Nanobody substitutions against a Pseudoalteromonas HMA domain

The target is an HMA domain-containing protein from an unclassified Pseudoalteromonas.

Target sequence: MMKFNVANMSCDHCTAAIAKSLFALDEDAKLTFDVAHSSVSIESKLSVEEVTAAIKEAGYDASEAKVSCCSPSNSCH

Starting nanobody, numbered sequentially along the chain: QVQLQESGGGLVQAGGSLRLSCAASGSLSGFLLVGWYRQAPGKEREQVAGISIILRTRYADSVKGRFTISRDNDTVYLQMNSLKPEDTAVYYCAASLSYDRNFAFPNAYWGQGTQVTVSS

Computed backbone of the complex, before any changes:
Amino acid sequence: MMKFNVANMSCDHCTAAIAKSLFALDEDAKLTFDVAHSSVSIESKLSVEEVTAAIKEAGYDASEAKVSCCSPSNSCH
Amino acid sequence: QVQLQESGGGLVQAGGSLRLSCAASGSLSGFLLVGWYRQAPGKEREQVAGISIILRTRYADSVKGRFTISRDNDTVYLQMNSLKPEDTAVYYCAASLSYDRNFAFPNAYWGQGTQVTVSS
Repeated sequence: MMKFNVANMSCDHCTAAIAKSLFALDEDAKLTFDVAHSSVSIESKLSVEEVTAAIKEAGYDASEAKVSCCSPSNSCH
Repeated sequence: QVQLQESGGGLVQAGGSLRLSCAASGSLSGFLLVGWYRQAPGKEREQVAGISIILRTRYADSVKGRFTISRDNDTVYLQMNSLKPEDTAVYYCAASLSYDRNFAFPNAYWGQGTQVTVSS
């Protein structure tokens, strides 16, 4: 499960362009768009790099939404 | 805010046809999944058909071969042929910004419904 913040996702056809670009690479991708928070959640065979490139091909800048405070051995304090 | 409006319902004799339409106040082009549900009196709402943004379709077993879903940028259609009294229900349009291959409609936007009545 990957989550991306997508710049300028308030335009009229943003979700369509992004979804079609991703479905061209993985037609079985599970996608959920949250326009209010300018984000998309993706469950797919594609890597983070491949998804970022696909969103960029659709015309949008994207960055992976990451939990900044967690470590591999422990939960955040 | 998205508002969905159904049209095309009515009274028809068994064996007849109807075509339902659903339009959004803005556009349907950004929704990953659009479809039709129905609810007969005393029954739970059930999915009839869905169509994805890449035009993949899914139908309830009870309507396969008789109903056809299609969509364009602004409208989704349900062509209903060979109608039976069992098809009598309120038909609802639904649209979602989510897609998976099981055609689930989480957090869907819903229309107000259009009555379809099939007499014998």

None of these binders has been made or tested, and all structures and binding effects are computed predictions.

Mutant 1. L97I and Y99H, both in CDR3, are together predicted to weaken binding greatly. In the parent sequence, Leu97 and Tyr99 form main-chain hydrogen bonds with a target strand, at Phe33 and Leu31 respectively, while their side chains rest against target Phe33 and Phe23. The mutant has no reliable pose, and the two effects cannot be separated. Neither substitution is kept.

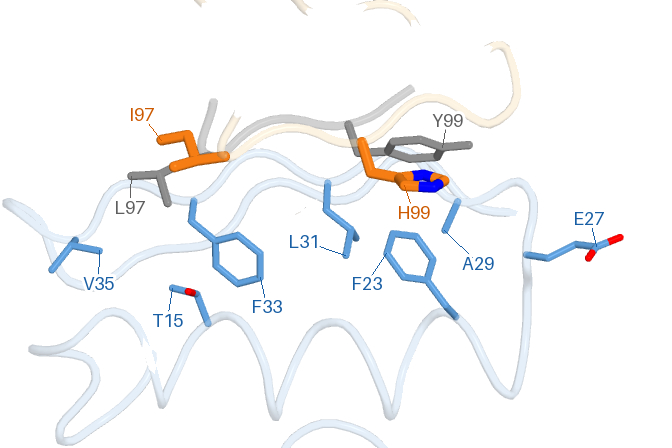
L97I and Y99H near target Phe23, Leu31 and Phe33, with old side chains in gray, new ones in orange and target residues in blue. Throughout, dashed lines are the polar contacts of just the one model drawn; the text follows the consensus of the predictions, so the two can differ.

Mutant 2. Combining G30L in CDR1 with R56L in CDR2 gives a design that underperforms badly in silico. The parent's Gly30 backbone hydrogen-bonds to target Thr15, and Arg56 engages the backbone of target Glu27 and the carboxylate of Asp28. Leucine adds bulk at the first site and removes the charge at the second. The complex cannot be modelled with confidence, and either change could be responsible.

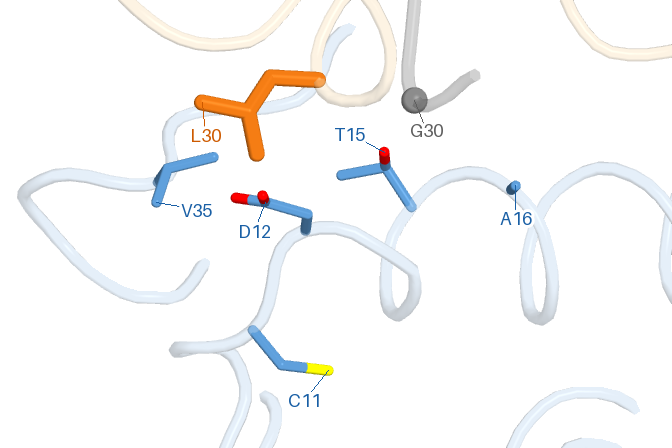
G30L beside target Asp12, Thr15 and Ala16.

Mutant 3. P106E in CDR3 is predicted to improve binding. Pro106 has no consistent contact with the target, whereas Glu106 forms a salt bridge with Lys30 on the target strand. The gain probably comes from giving this lysine an oppositely charged partner. The mutant becomes the parent sequence.

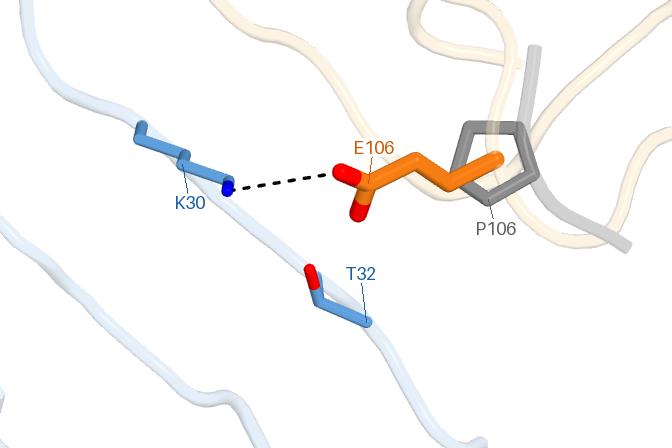
P106E with target Lys30 and Thr32.

Mutant 4. With S98V in CDR3, the design ranks better. Ser98 both hydrogen-bonds to target Thr32 and lies against it, while Val98 retains only the packing. Valine favors an extended backbone and offers a nonpolar surface to the threonine methyl group, which may outweigh the lost bond. Val98 joins Glu106 in the parent sequence.

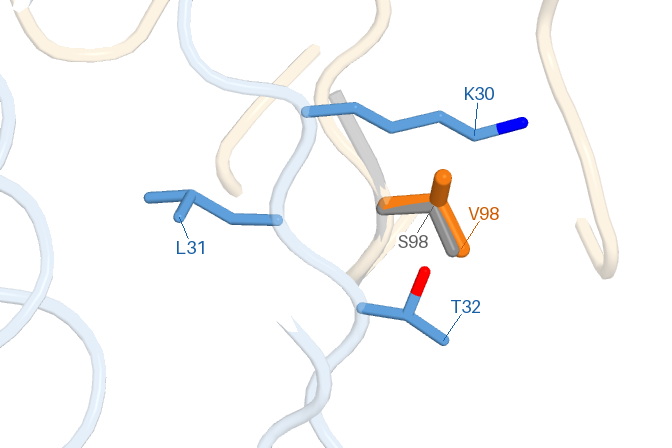
S98V next to target Lys30, Leu31 and Thr32.

Mutant 5. L97V is predicted to be strongly deleterious. The packing and backbone hydrogen bond between Leu97 and target Phe33 give way to a model with no dependable pose. Valine is shorter and, like the isoleucine of mutant 1, branches next to the backbone, so this site may need leucine's particular shape. Leu97 stays.

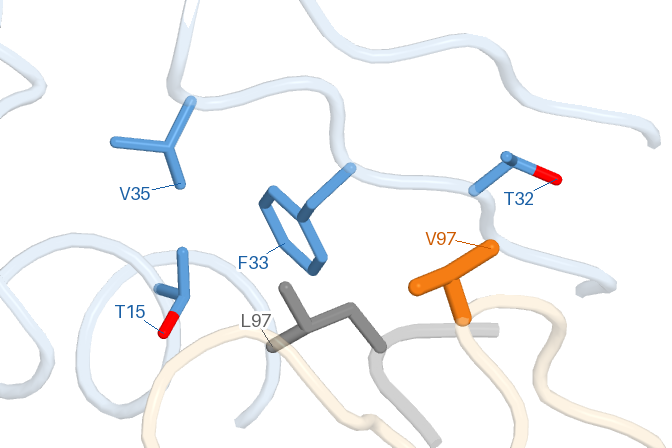
L97V near target Thr15, Thr32, Phe33 and Val35.

Mutant 6. G30S ranks far worse than the parent sequence. Ser30 leans against target Asp12, but the backbone hydrogen bond from Gly30 to Thr15 is gone. Glycine may allow a close approach to the target helix, or a backbone conformation, that a side chain prevents. This would also fit the leucine in mutant 2, and Gly30 is retained.

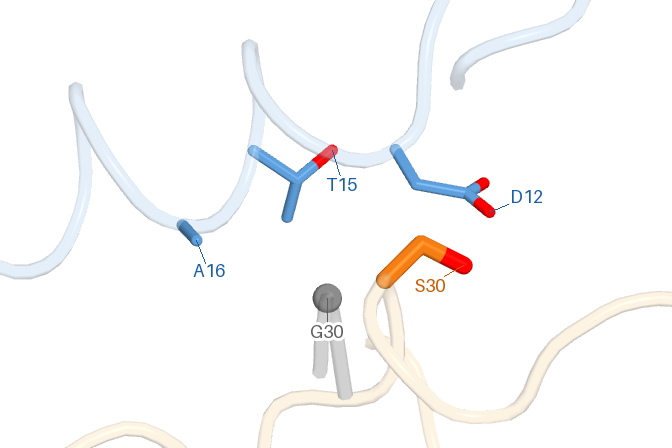
G30S with target Asp12, Thr15 and Ala16.

Mutant 7. I53S in CDR2 is predicted to impair binding severely. Ile53 sits against Ala16 and Phe23 on the target helix, whereas Ser53 only grazes Ala19 and Phe23. A small polar side chain probably leaves this nonpolar patch poorly covered. The parent sequence keeps Ile53.

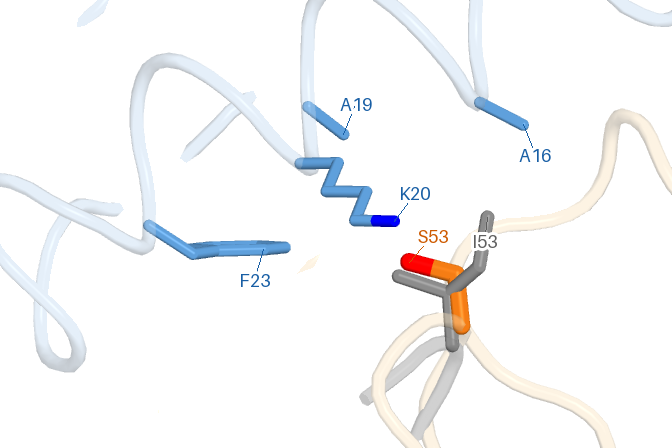
I53S facing target Ala16, Ala19, Lys20 and Phe23.

Mutant 8. V98D underperforms by a wide margin in silico. Val98 rests on target Thr32, but with Asp98 the binder cannot be placed reliably. Aspartate is poorly suited to an extended strand and costly to shield from water, either of which could explain why it fares worse than both serine and valine. The substitution is dropped.

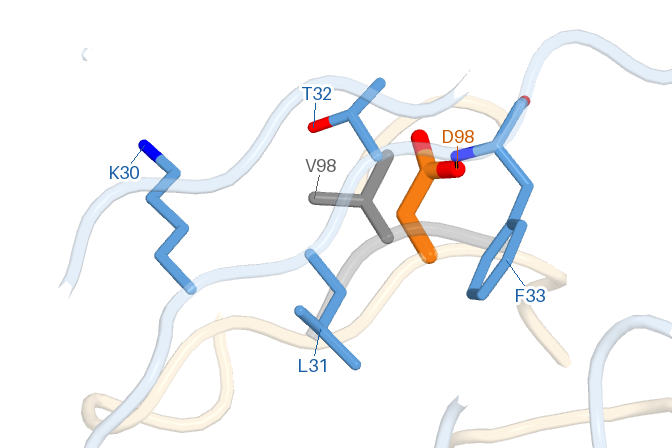
V98D alongside the target strand from Lys30 to Phe33.

Mutant 9. I54H in CDR2 and N102D in CDR3 are jointly predicted to strengthen binding. Like Ile54, His54 lies against target Phe23, but it also touches Glu27 and hydrogen-bonds to its backbone. Binder Arg56 gains packing and a salt bridge with the same glutamate. Position 102 has no persistent target contact as either asparagine or aspartate. Histidine's polar ring plausibly suits the boundary between an aromatic patch and an acidic loop, but neither substitution is tried alone, so the credit is shared. Both enter the parent sequence.

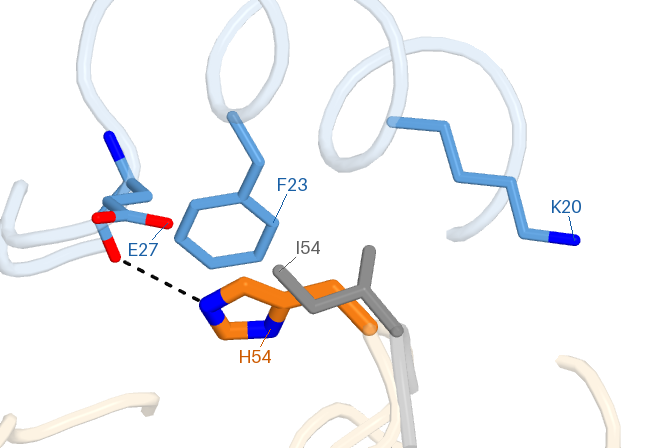
I54H near target Lys20, Phe23 and Glu27.

Mutant 10. S96T in CDR3 is predicted to be neutral. Neither serine nor threonine makes a lasting contact with the target, so the added methyl group apparently has little to affect. Ser96 remains.

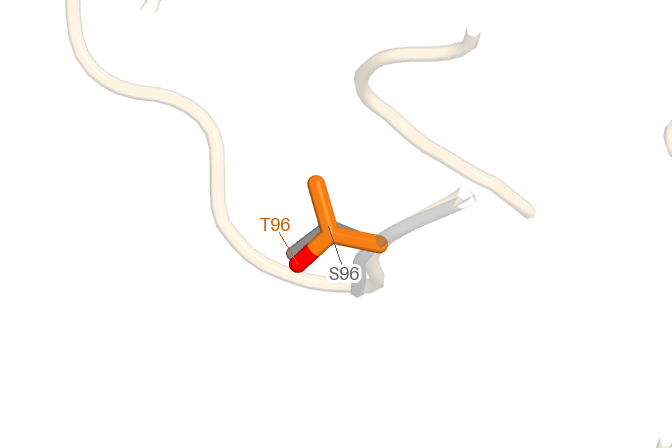
S96T, with no target residue close enough to be drawn.

Mutant 11. With I53W, the design ranks much worse. In the current parent sequence, Ile53 nestles against target Ala16, Lys20 and Phe23, while the tryptophan mutant yields no convincing pose. The indole ring may be too large for the space. Taken with I53S, this suggests that the site wants a nonpolar side chain of moderate size, and Ile53 stays.

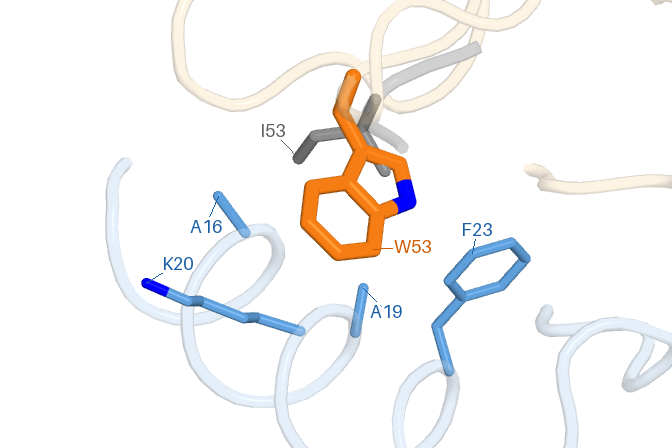
I53W facing target Ala16, Ala19, Lys20 and Phe23.

Mutant 12. R56P is predicted to weaken binding sharply. Arg56 lies along target Glu27, hydrogen-bonds to its backbone and forms salt bridges with Glu27 and Asp28. Proline lacks both the reach and the charge, and it may also distort CDR2. No trustworthy pose emerges, and the substitution is discarded.

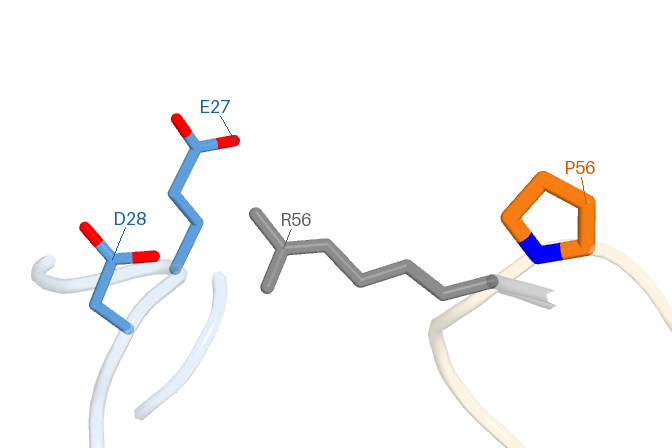
R56P opposite target Glu27 and Asp28.

Mutant 13. V98E is predicted to be highly deleterious. Glu98 still rests on target Thr32, as valine does, but binder Glu106 loses its salt bridge with Lys30, and Arg56 loses its packing and salt bridge with Glu27. A carboxylate at position 98 may repel Glu106 or shift the binder. Both acidic residues fare poorly here, which points to charge as a shared problem. Val98 is kept.

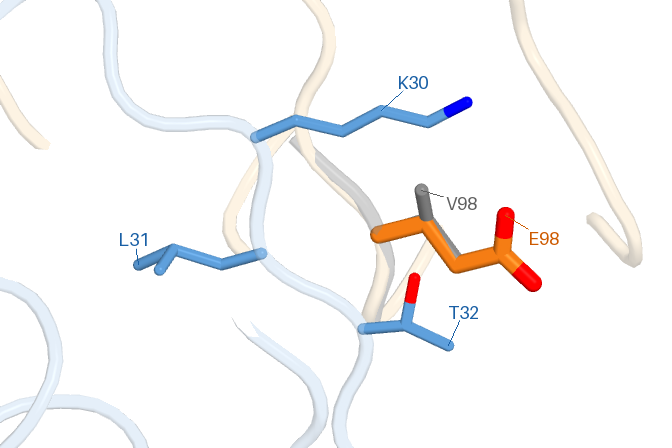
V98E next to target Lys30, Leu31 and Thr32.

Mutant 14. R56H heavily underperforms the parent sequence in silico. His56 only brushes target Glu27, without arginine's hydrogen bond or salt bridges. Binder His54 also loses its hold on Glu27, and Leu32 comes away from target Ala19. A new salt bridge from binder Arg101 to Asp28 does not compensate. The acidic loop seems to need a long, positively charged side chain, which histidine, proline and leucine all fail to supply. Arg56 stays.

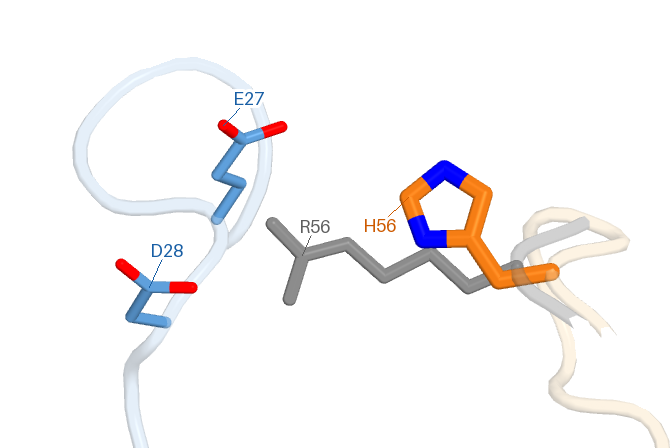
R56H opposite target Glu27 and Asp28.

Mutant 15. Y99Q is predicted to impair binding greatly. Tyr99 sets its ring against target Phe23 and pairs its backbone with Leu31, but the glutamine mutant has no well-defined pose. Glutamine could in principle make the same backbone bond, so the missing ring is the likelier cause. The smaller, more polar histidine of mutant 1 may have a similar shortcoming. Tyr99 is retained.

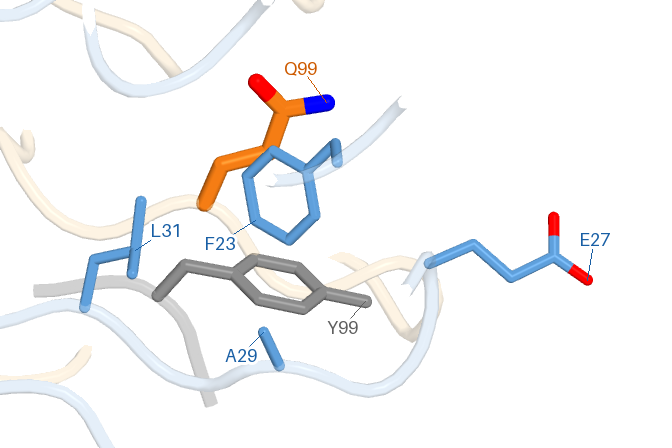
Y99Q near target Phe23, Glu27, Ala29 and Leu31.

Mutant 16. S29Y in CDR1, together with Y99R, ranks far worse. Ser29 only skims target Asp12, His13 and Ala16, whereas Tyr29 settles against His13 and Ala16. Arg99 keeps tyrosine's contacts with Phe23 and Leu31 and adds hydrogen bonds to the backbone of Glu27 and Ala29. Binder Asp100 also gains a salt bridge with target Lys30. However, binder His54 loses Glu27 and Leu32 loses Ala19. With so many gains, the contacts do not clearly explain the result, and neither substitution can be singled out. Both are dropped.

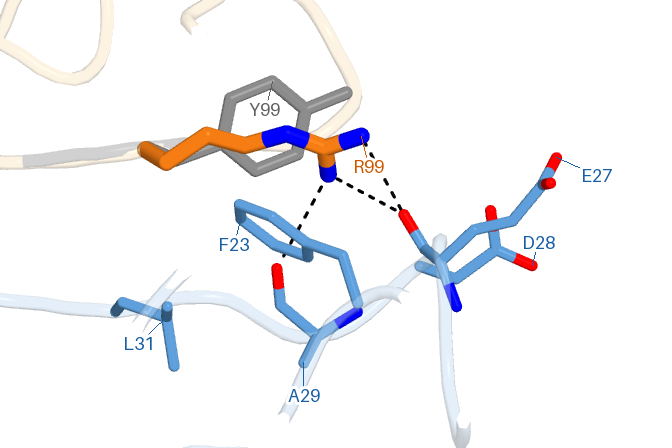
Y99R near target Phe23, Glu27, Ala29 and Leu31.

The best design is mutant 9, which carries I54H, S98V, N102D and P106E. It ranks far better than the starting nanobody, and its interface is predicted with confidence.

Final sequence: QVQLQESGGGLVQAGGSLRLSCAASGSLSGFLLVGWYRQAPGKEREQVAGISIHLRTRYADSVKGRFTISRDNDTVYLQMNSLKPEDTAVYYCAASLVYDRDFAFENAYWGQGTQVTVSS

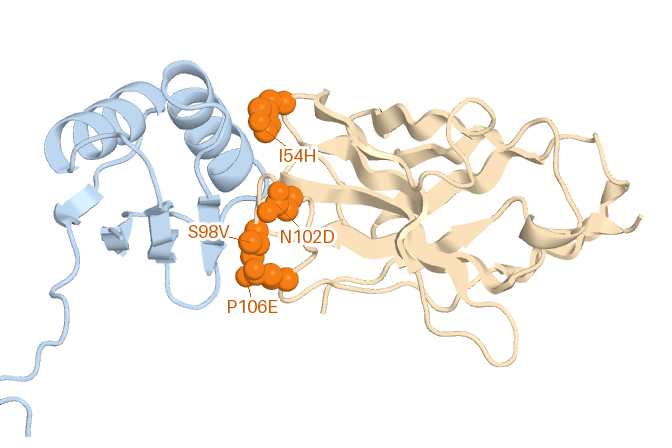
The final complex, with the target in pale blue, the binder in pale orange and the side chains that differ from the start as orange spheres.

The predictions favor a binder whose CDR3 pairs with the target strand, through backbone hydrogen bonds from Leu97 to Phe33 and from Tyr99 to Leu31. Position 97 prefers leucine, position 99 a large aromatic ring against target Phe23, and position 98 a small nonpolar residue against Thr32. Along the target helix, they favor glycine at binder position 30 next to Thr15, and a medium-sized aliphatic residue at 53 against Ala16, Lys20 and Phe23. Binder Leu32, never varied, spans target Ala19, Leu31 and Phe33.

Around this core, the models favor complementary charges: Glu106 for target Lys30, and Arg56 for Glu27 and Asp28. His54 links target Phe23 and Glu27, although its predicted benefit is seen only together with Asp102. The predictions argue against adding a side chain at 30, making 53 much smaller or larger, replacing Arg56, shortening Leu97, placing an acid at 98 or removing the ring at 99. New contacts appear to be worth little when they displace established ones.